# Side-chain changes in a minibinder designed against UreF

The target is UreF from Rhodospirillales, an accessory protein that helps urease mature; the sequence used here may represent a single domain. The binding site combines a helical surface with neighbouring loops.

Target sequence: MNIGTHSDANLLKILTWLSPNFPVGAYIYSHGIEFAVEEGLIRDAYTLQNWIEGVLTYGAGCKDGILFSETWRAVIEKNDVRLLELLEMARAFQPTAEMEIESHAQGNAFIDAICAAWPSNQLNRISSYLKQDNKNIPYSVAVALVSAIHGIALGDALTAYLNAFSSNLVSAGVRLIPIGQTMGLKVLAGLADTILTVKEISLTSSPKNMGSATLVVDWTSARHETQYTRLFRS

The starting design is a 71-residue minibinder with two helices.

Starting sequence: SYKEQLAAIQEQGEELQAAYRARVAALKRNGGSKAEFKQADRDYVREDQHLIAEQGETLHEEKQWLREENQ

Predicted structure:
Amino acid sequence: MNIGTHSDANLLKILTWLSPNFPVGAYIYSHGIEFAVEEGLIRDAYTLQNWIEGVLTYGAGCKDGILFSETWRAVIEKNDVRLLELLEMARAFQPTAEMEIESHAQGNAFIDAICAAWPSNQLNRISSYLKQDNKNIPYSVAVALVSAIHGIALGDALTAYLNAFSSNLVSAGVRLIPIGQTMGLKVLAGLADTILTVKEISLTSSPKNMGSATLVVDWTSARHETQYTRLFRS
Amino acid sequence: SYKEQLAAIQEQGEELQAAYRARVAALKRNGGSKAEFKQADRDYVREDQHLIAEQGETLHEEKQWLREENQ
Repeated sequence: MNIGTHSDANLLKILTWLSPNFPVGAYIYSHGIEFAVEEGLIRDAYTLQNWIEGVLTYGAGCKDGILFSETWRAVIEKNDVRLLELLEMARAFQPTAEMEIESHAQGNAFIDAICAAWPSNQLNRISSYLKQDNKNIPYSVAVALVSAIHGIALGDALTAYLNAFSSNLVSAGVRLIPIGQTMGLKVLAGLADTILTVKEISLTSSPKNMGSATLVVDWTSARHETQYTRLFRS
Repeated sequence: SYKEQLAAIQEQGEELQAAYRARVAALKRNGGSKAEFKQADRDYVREDQHLIAEQGETLHEEKQWLREENQ
């Protein structure tokens, strides 16, 4: 499979899979935009853009991006053990049980839709393998997995993922604040540099360095995953 | 500096998350209701939005400062 050689066909797939109409039941409100609007933290296009940049840079956006990159590479390398490790890390990064449930519902819906419309023996094998130990695949992992199986270049898939992530939050802001659709487009256009910066961080960071400003230090300093081990205890 | 401000906000996020986990653990030990677990989640998400907003504002101020220095 020649990754990136069939750029138009791959572009068509990414545009379809990450469109607002794709049937994944995206619930963007799990990132707290309703509370941010209710609390007066998001009041207009300016504060909406600032808030989304915070989510992208220091919140779920960068965490999803790093997991996305690692998942994509693990699929290309055919490293199934690493894929299971990444599923556990993805679960640990969900701060609440409700967010975990929503991410898994979206991920499973995405895999189901792809299996129905773009069947692949490789996808069937990998999804069955992952679901034997964990019935649920988080959304970021699901998109990365499918993108790698279909030979979509990591940089393109990740850019599309982060753009869709951002666009969904902008759409929520347009409805909730509210602001006009033209102001929403200006916000999304203004996020481009942040999206590309987070993409670069995601491409070059390891899960050990996730949240490099704070969380990676805590995990590394806390004697090799003492904090990480506590997160996985039941 | 802006890096110091961002690091301080992230430390507050870690404290918030630790407090949330302690609250959930106590609910599990004491047989908390579905509503109590849901309220714990809602309280965490609400508090976290203040930290996210502060991070975004600080990042924007840093970008504006850098732009002005280059002019």

All structures and outcomes here are computed rather than measured, so every statement about binding is a prediction from a modelled interface. Each mutant is made from, and compared with, the best design so far, called the baseline. Changes always refer to binder residues.

## 1. Q17F and D41E

Q17, in helix 1, only grazes target P95. D41, in helix 2, rests against target T96, with its negative charge close to that of target E98.

The double mutant is expected to be a stronger binder and becomes the baseline. F17 lies against P95, while E41 keeps the T96 contact and hydrogen-bonds to the backbone of target A97. Binder Y20 trades its contact with T96 for a hydrogen bond to the P95 backbone. An aromatic ring suits the nonpolar face of proline, and the longer glutamate may carry its charge away from E98, but neither change can be credited alone.

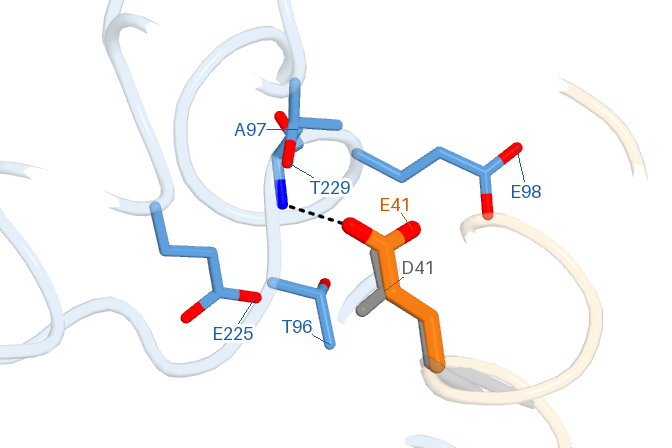
D41E near target T96, A97 and E98, with the old binder laid onto the new pose, the old side chain gray, the new one orange and target residues blue. Only one of the repeated predictions is pictured each time, with dashes for its possible hydrogen bonds; the text counts only contacts that most of the models share.

## 2. R21L and K34G

R21, in helix 1, brushes target V217, whereas K34, in helix 2, has no lasting contact with the target.

Predicted binding is about the same, and the baseline stands. L21 meets target Y228, G34 remains unengaged, and binder Q49 no longer lies against target W51. The small gain and loss may offset each other.

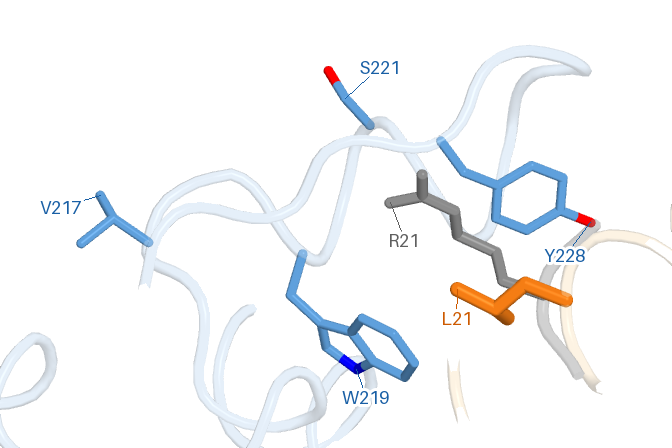
R21L with target V217, W219, S221 and Y228.

## 3. Q49I

Q49, in helix 2, sits against target G32, A36 and W51, and hydrogen-bonds to W51.

This mutant is expected to bind much as the baseline does and is set aside. I49 cannot make the hydrogen bond, but it contacts target G32, F35, A36 and L41. The pose shifts: binder I9 and D48 reach target Y58, D48 with a hydrogen bond, while binder L6, R42 and R46 lose contacts. Nonpolar burial apparently compensates for what is surrendered.

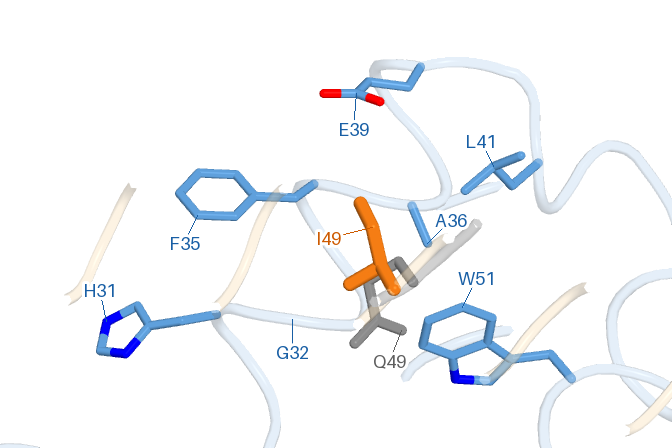
Q49I among target G32, F35, A36, L41 and W51.

## 4. Q55F

Q55, further along helix 2, leans on target Y58.

With phenylalanine here, the design is expected to be a stronger binder, and the change joins Q17F and D41E in the baseline. F55 spans target T57, Y58 and W219. In the shifted pose, binder L51 and I52 close onto Y58 and D48 hydrogen-bonds to it, while L6 leaves it. The likely explanation is that a broad, nonpolar ring fits beside two aromatic side chains better than a polar amide does. Since this is a single change, the gain can be assigned to it.

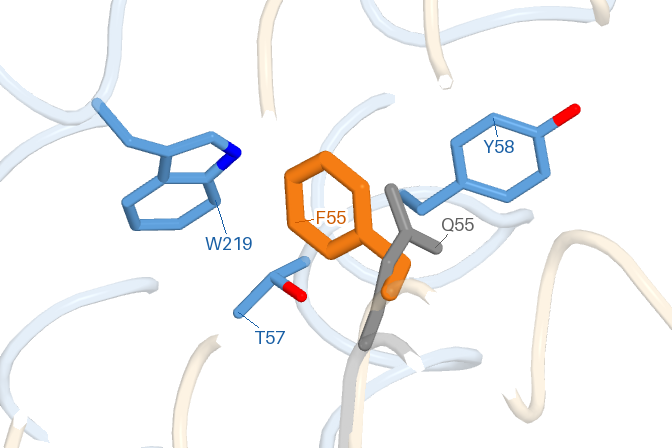
Q55F with target T57, Y58 and W219.

## 5. G56L

G56, in helix 2, makes only glancing contact with target N50 and G54.

The mutant is expected to be a much weaker binder and is dropped. Modelling yields no reliable placement on the target, so new contacts cannot be described. The helix probably passes too close to the target here to accommodate leucine. Sparse contact at a glycine need not mean that there is space to fill.

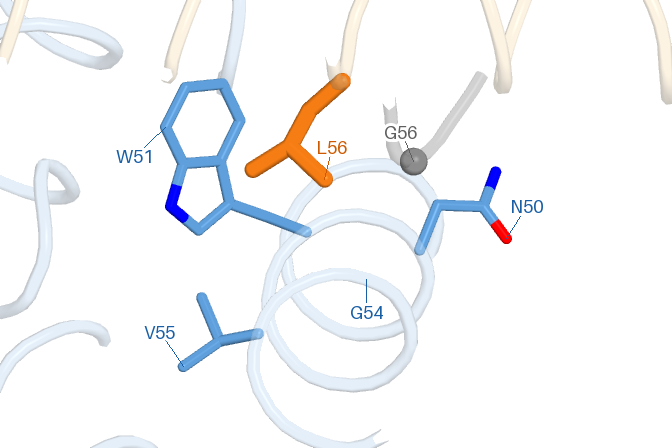
G56L with target N50, W51, G54 and V55.

## 6. V45N

V45, in helix 2, lies against the ring of target F35.

Little changes in the binding prediction, and the baseline keeps valine. N45 only skims F35 and target T96. That a polar residue can loosen this contact without evident cost suggests that it contributes modestly.

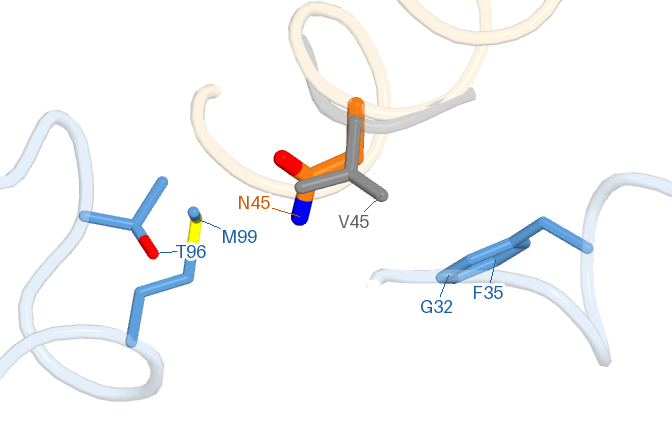
V45N near target G32, F35, T96 and M99.

## 7. H50Y and F55L

Both positions belong to helix 2, where H50 rests on target L41 and F55 covers target T57, Y58 and W219.

A much weaker binder is expected from this pair, and neither change is kept. The pose moves, and Y50 retains L41 while adding contact and a hydrogen bond with target E39. L55 holds only Y58. Leucine's shorter reach is a plausible cause, since it is nonpolar yet misses T57 and W219, although the bulkier Y50 could also be responsible.

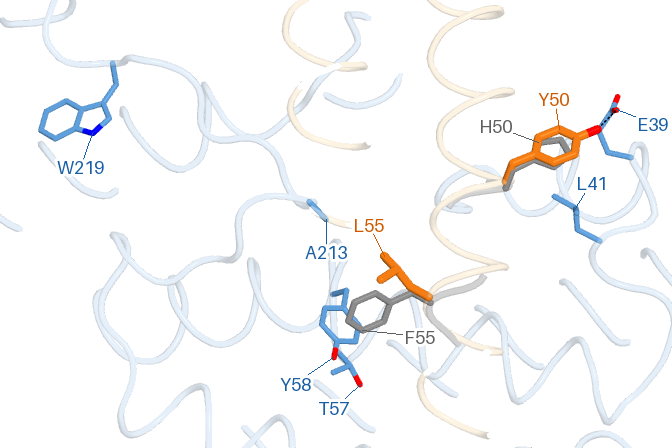
F55L and H50Y with target E39, L41, T57, Y58 and W219.

## 8. Q49Y and F55I

In the baseline, Q49 contacts target G32 and W51 and hydrogen-bonds to both W51 and the backbone of target H31. F55 again starts against target T57, Y58 and W219.

This combination is expected to be a far weaker binder, leaving the baseline in place. Y49 contacts target H31, G32, F35 and W51, with hydrogen bonds to target Y29 and the G32 backbone. I55 keeps Y58 and reaches target G54, but misses T57 and W219. As the pose shifts, binder A53 meets W51, but F17 leaves target P95, and R42 and V45 leave F35. Tyrosine may wedge the partners apart, or the loss of the ring at 55 may dominate; the two effects cannot be separated.

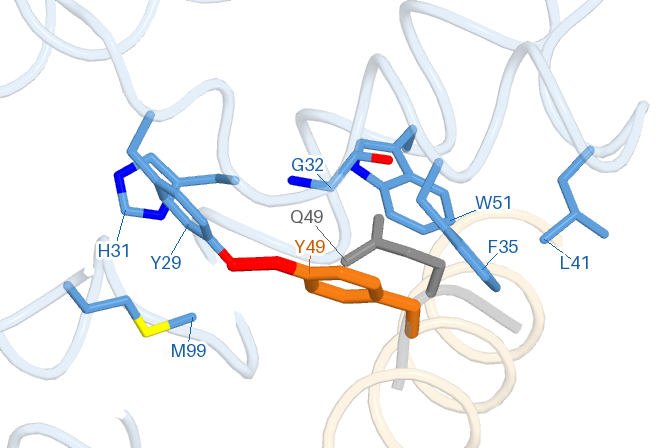
Q49Y with target Y29, H31, G32, F35 and W51.

## 9. E14Q

E14, in helix 1, hydrogen-bonds to target S212 in a loop.

The expected binding is essentially unchanged, so glutamate stays. Q14 loses the bond and only brushes target S212, T214 and V216, while binder F17 gains contact with S212. The original bond may be worth little, as is common when water can replace a polar partner.

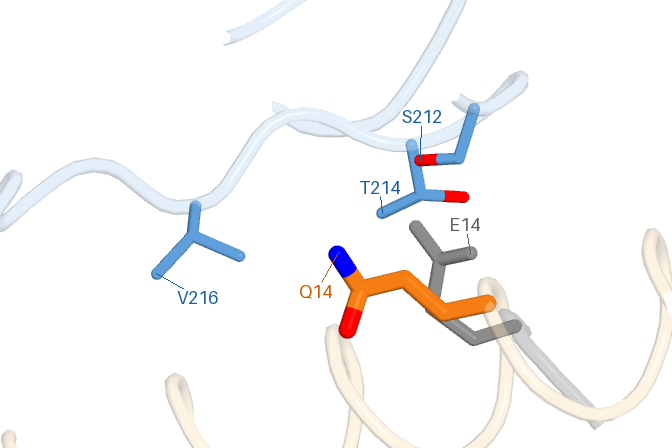
E14Q with target S212, T214 and V216.

## 10. R67S

R67, near the end of helix 2, has no persistent partner on the target.

Neither a stronger nor a weaker binder is expected, and the baseline is retained. S67 likewise makes no steady contact, although the pose shifts for reasons the contacts do not explain. The position appears to lie outside the interface.

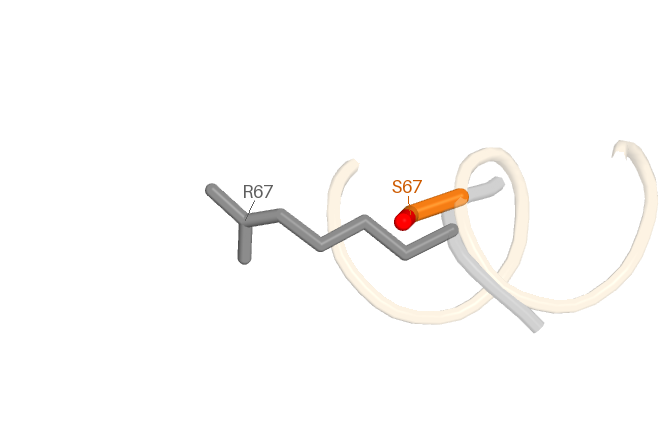
R67S, with the old binder laid onto the new pose and no target residue close enough to be drawn.

## 11. H50I and G56H

Within helix 2, H50 contacts target L41, and G56 lightly touches target N50 and G54.

Together the changes are expected to give a much weaker binder, and both are discarded. No dependable pose emerges. The parallel with G56L suggests that histidine is also too bulky for position 56, but a contribution from H50I cannot be excluded.

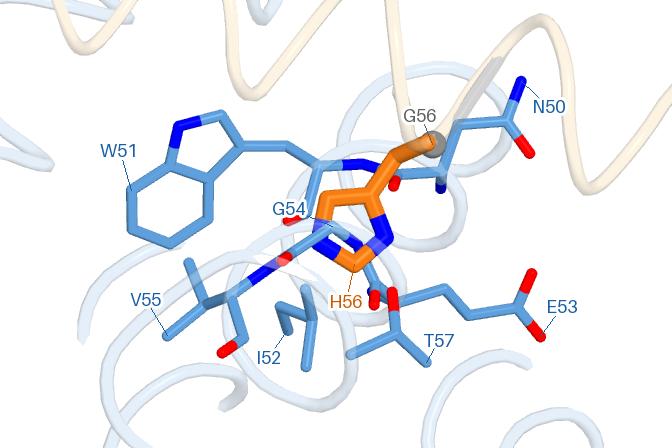
G56H near target N50, W51, G54 and V55, with the mutant laid onto the earlier design's pose.

## 12. F17M

F17, in helix 1, lies against target P95 and A213.

Methionine leaves predicted binding about level, and the baseline keeps phenylalanine. M17 holds P95 but not A213, while binder R21 gains a hydrogen bond to the backbone of target A92. A flexible nonpolar chain seems able to cover the proline, so aromaticity is probably not essential here.

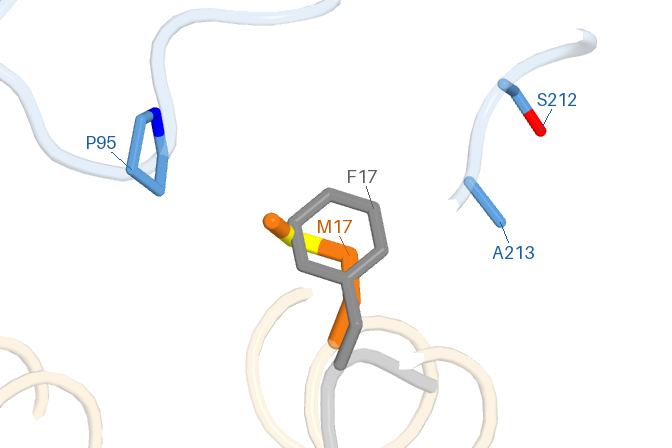
F17M with target P95, S212 and A213.

## 13. K3F and L6Y

At the start of helix 1, K3 rests against target T220, while L6 has no stable target contact in the baseline.

The mutant is expected to be a substantially weaker binder and is not carried forward. In an altered pose, F3 lies against target V216 and V217, and Y6 grazes target V216, W219 and T220. The added bulk may displace the helix from this surface, but the contacts do not clearly explain the loss or identify the responsible change.

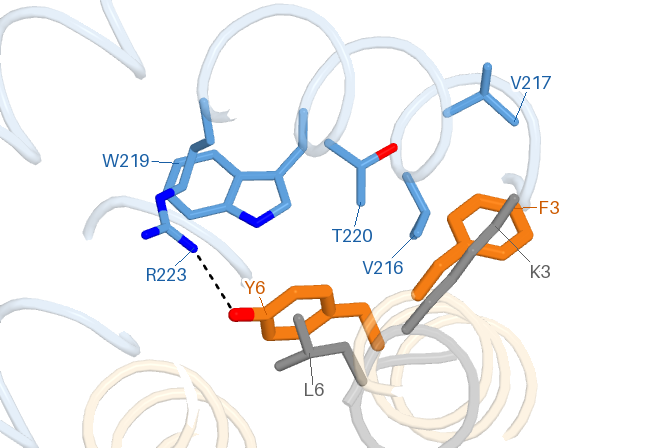
K3F and L6Y with target V216, V217, W219, T220 and R223.

## 14. E14G and A53L

E14 provides the hydrogen bond from helix 1 to target S212, and A53, in helix 2, touches target L41.

The prediction is for comparable binding, so the baseline does not change. G14 has no steady contact. L53 keeps L41 and extends to target N50 and W51, and binder E57 also settles against N50. Position 53 evidently has room for leucine, though any benefit might be masked by glycine's tendency to destabilize helices.

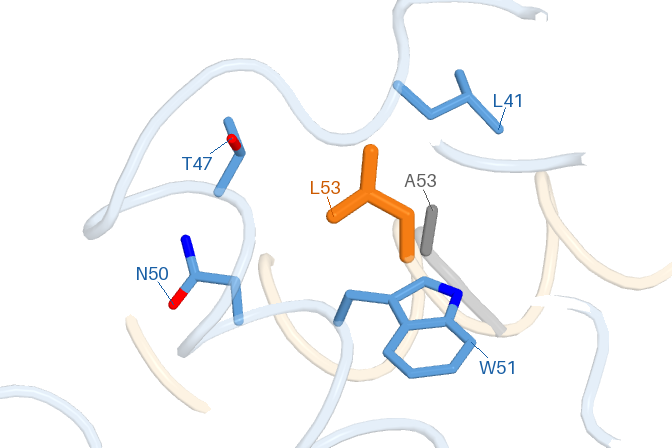
A53L with target L41, T47, N50 and W51.

## 15. E57I

E57, in helix 2, is in marginal contact with target N50.

Binding is expected to remain similar, and the change is not adopted. I57 sits more firmly against N50, while binder R42 loses contact with target F35. A nonpolar side chain probably gains little from covering a polar amide.

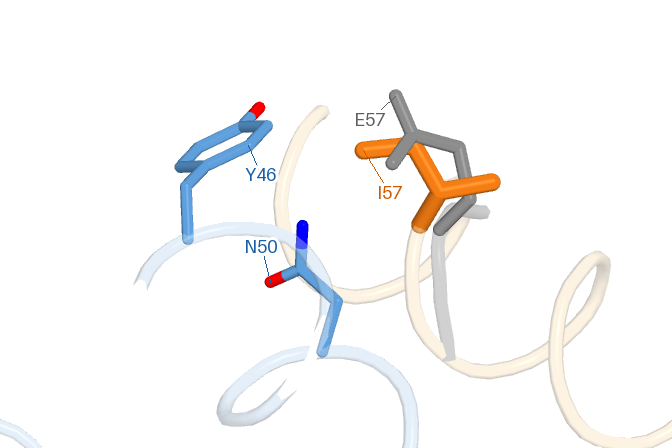
E57I with target Y46 and N50.

## What the target favors

The best design carries Q17F, D41E and Q55F. It is expected to be a much stronger binder than the starting design, and its interface is modelled with confidence.

Final sequence: SYKEQLAAIQEQGEELFAAYRARVAALKRNGGSKAEFKQAERDYVREDQHLIAEFGETLHEEKQWLREENQ

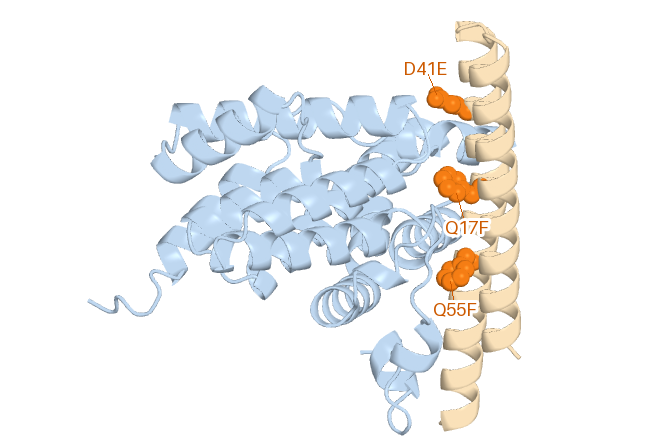
The final complex, with the target pale blue, the binder pale orange and side chains that differ from the start shown as orange spheres.

The predictions most clearly favor phenylalanine at binder position 55, spanning target T57, Y58 and W219, with binder D48, L51 and I52 gathered around Y58. At the target's P95–A97 loop, they favor glutamate at binder 41 together with a sizeable nonpolar residue at 17, either phenylalanine or methionine. Binder R46 and K63 form modelled salt bridges with target E39 and E53, and binder H60 hydrogen-bonds to target Y46, although the value of these contacts is untested.

Binder position 49 accepts glutamine or isoleucine, and positions 14, 21, 34, 45, 53, 57 and 67 tolerate the changes tried without predicted gain. The predictions favor keeping glycine at 56 and avoiding bulk there. They also argue against aromatic residues at 3 and 6 together, and against leucine or isoleucine at 55, though that evidence comes from double mutants that also cast doubt on tyrosine at 49 or 50.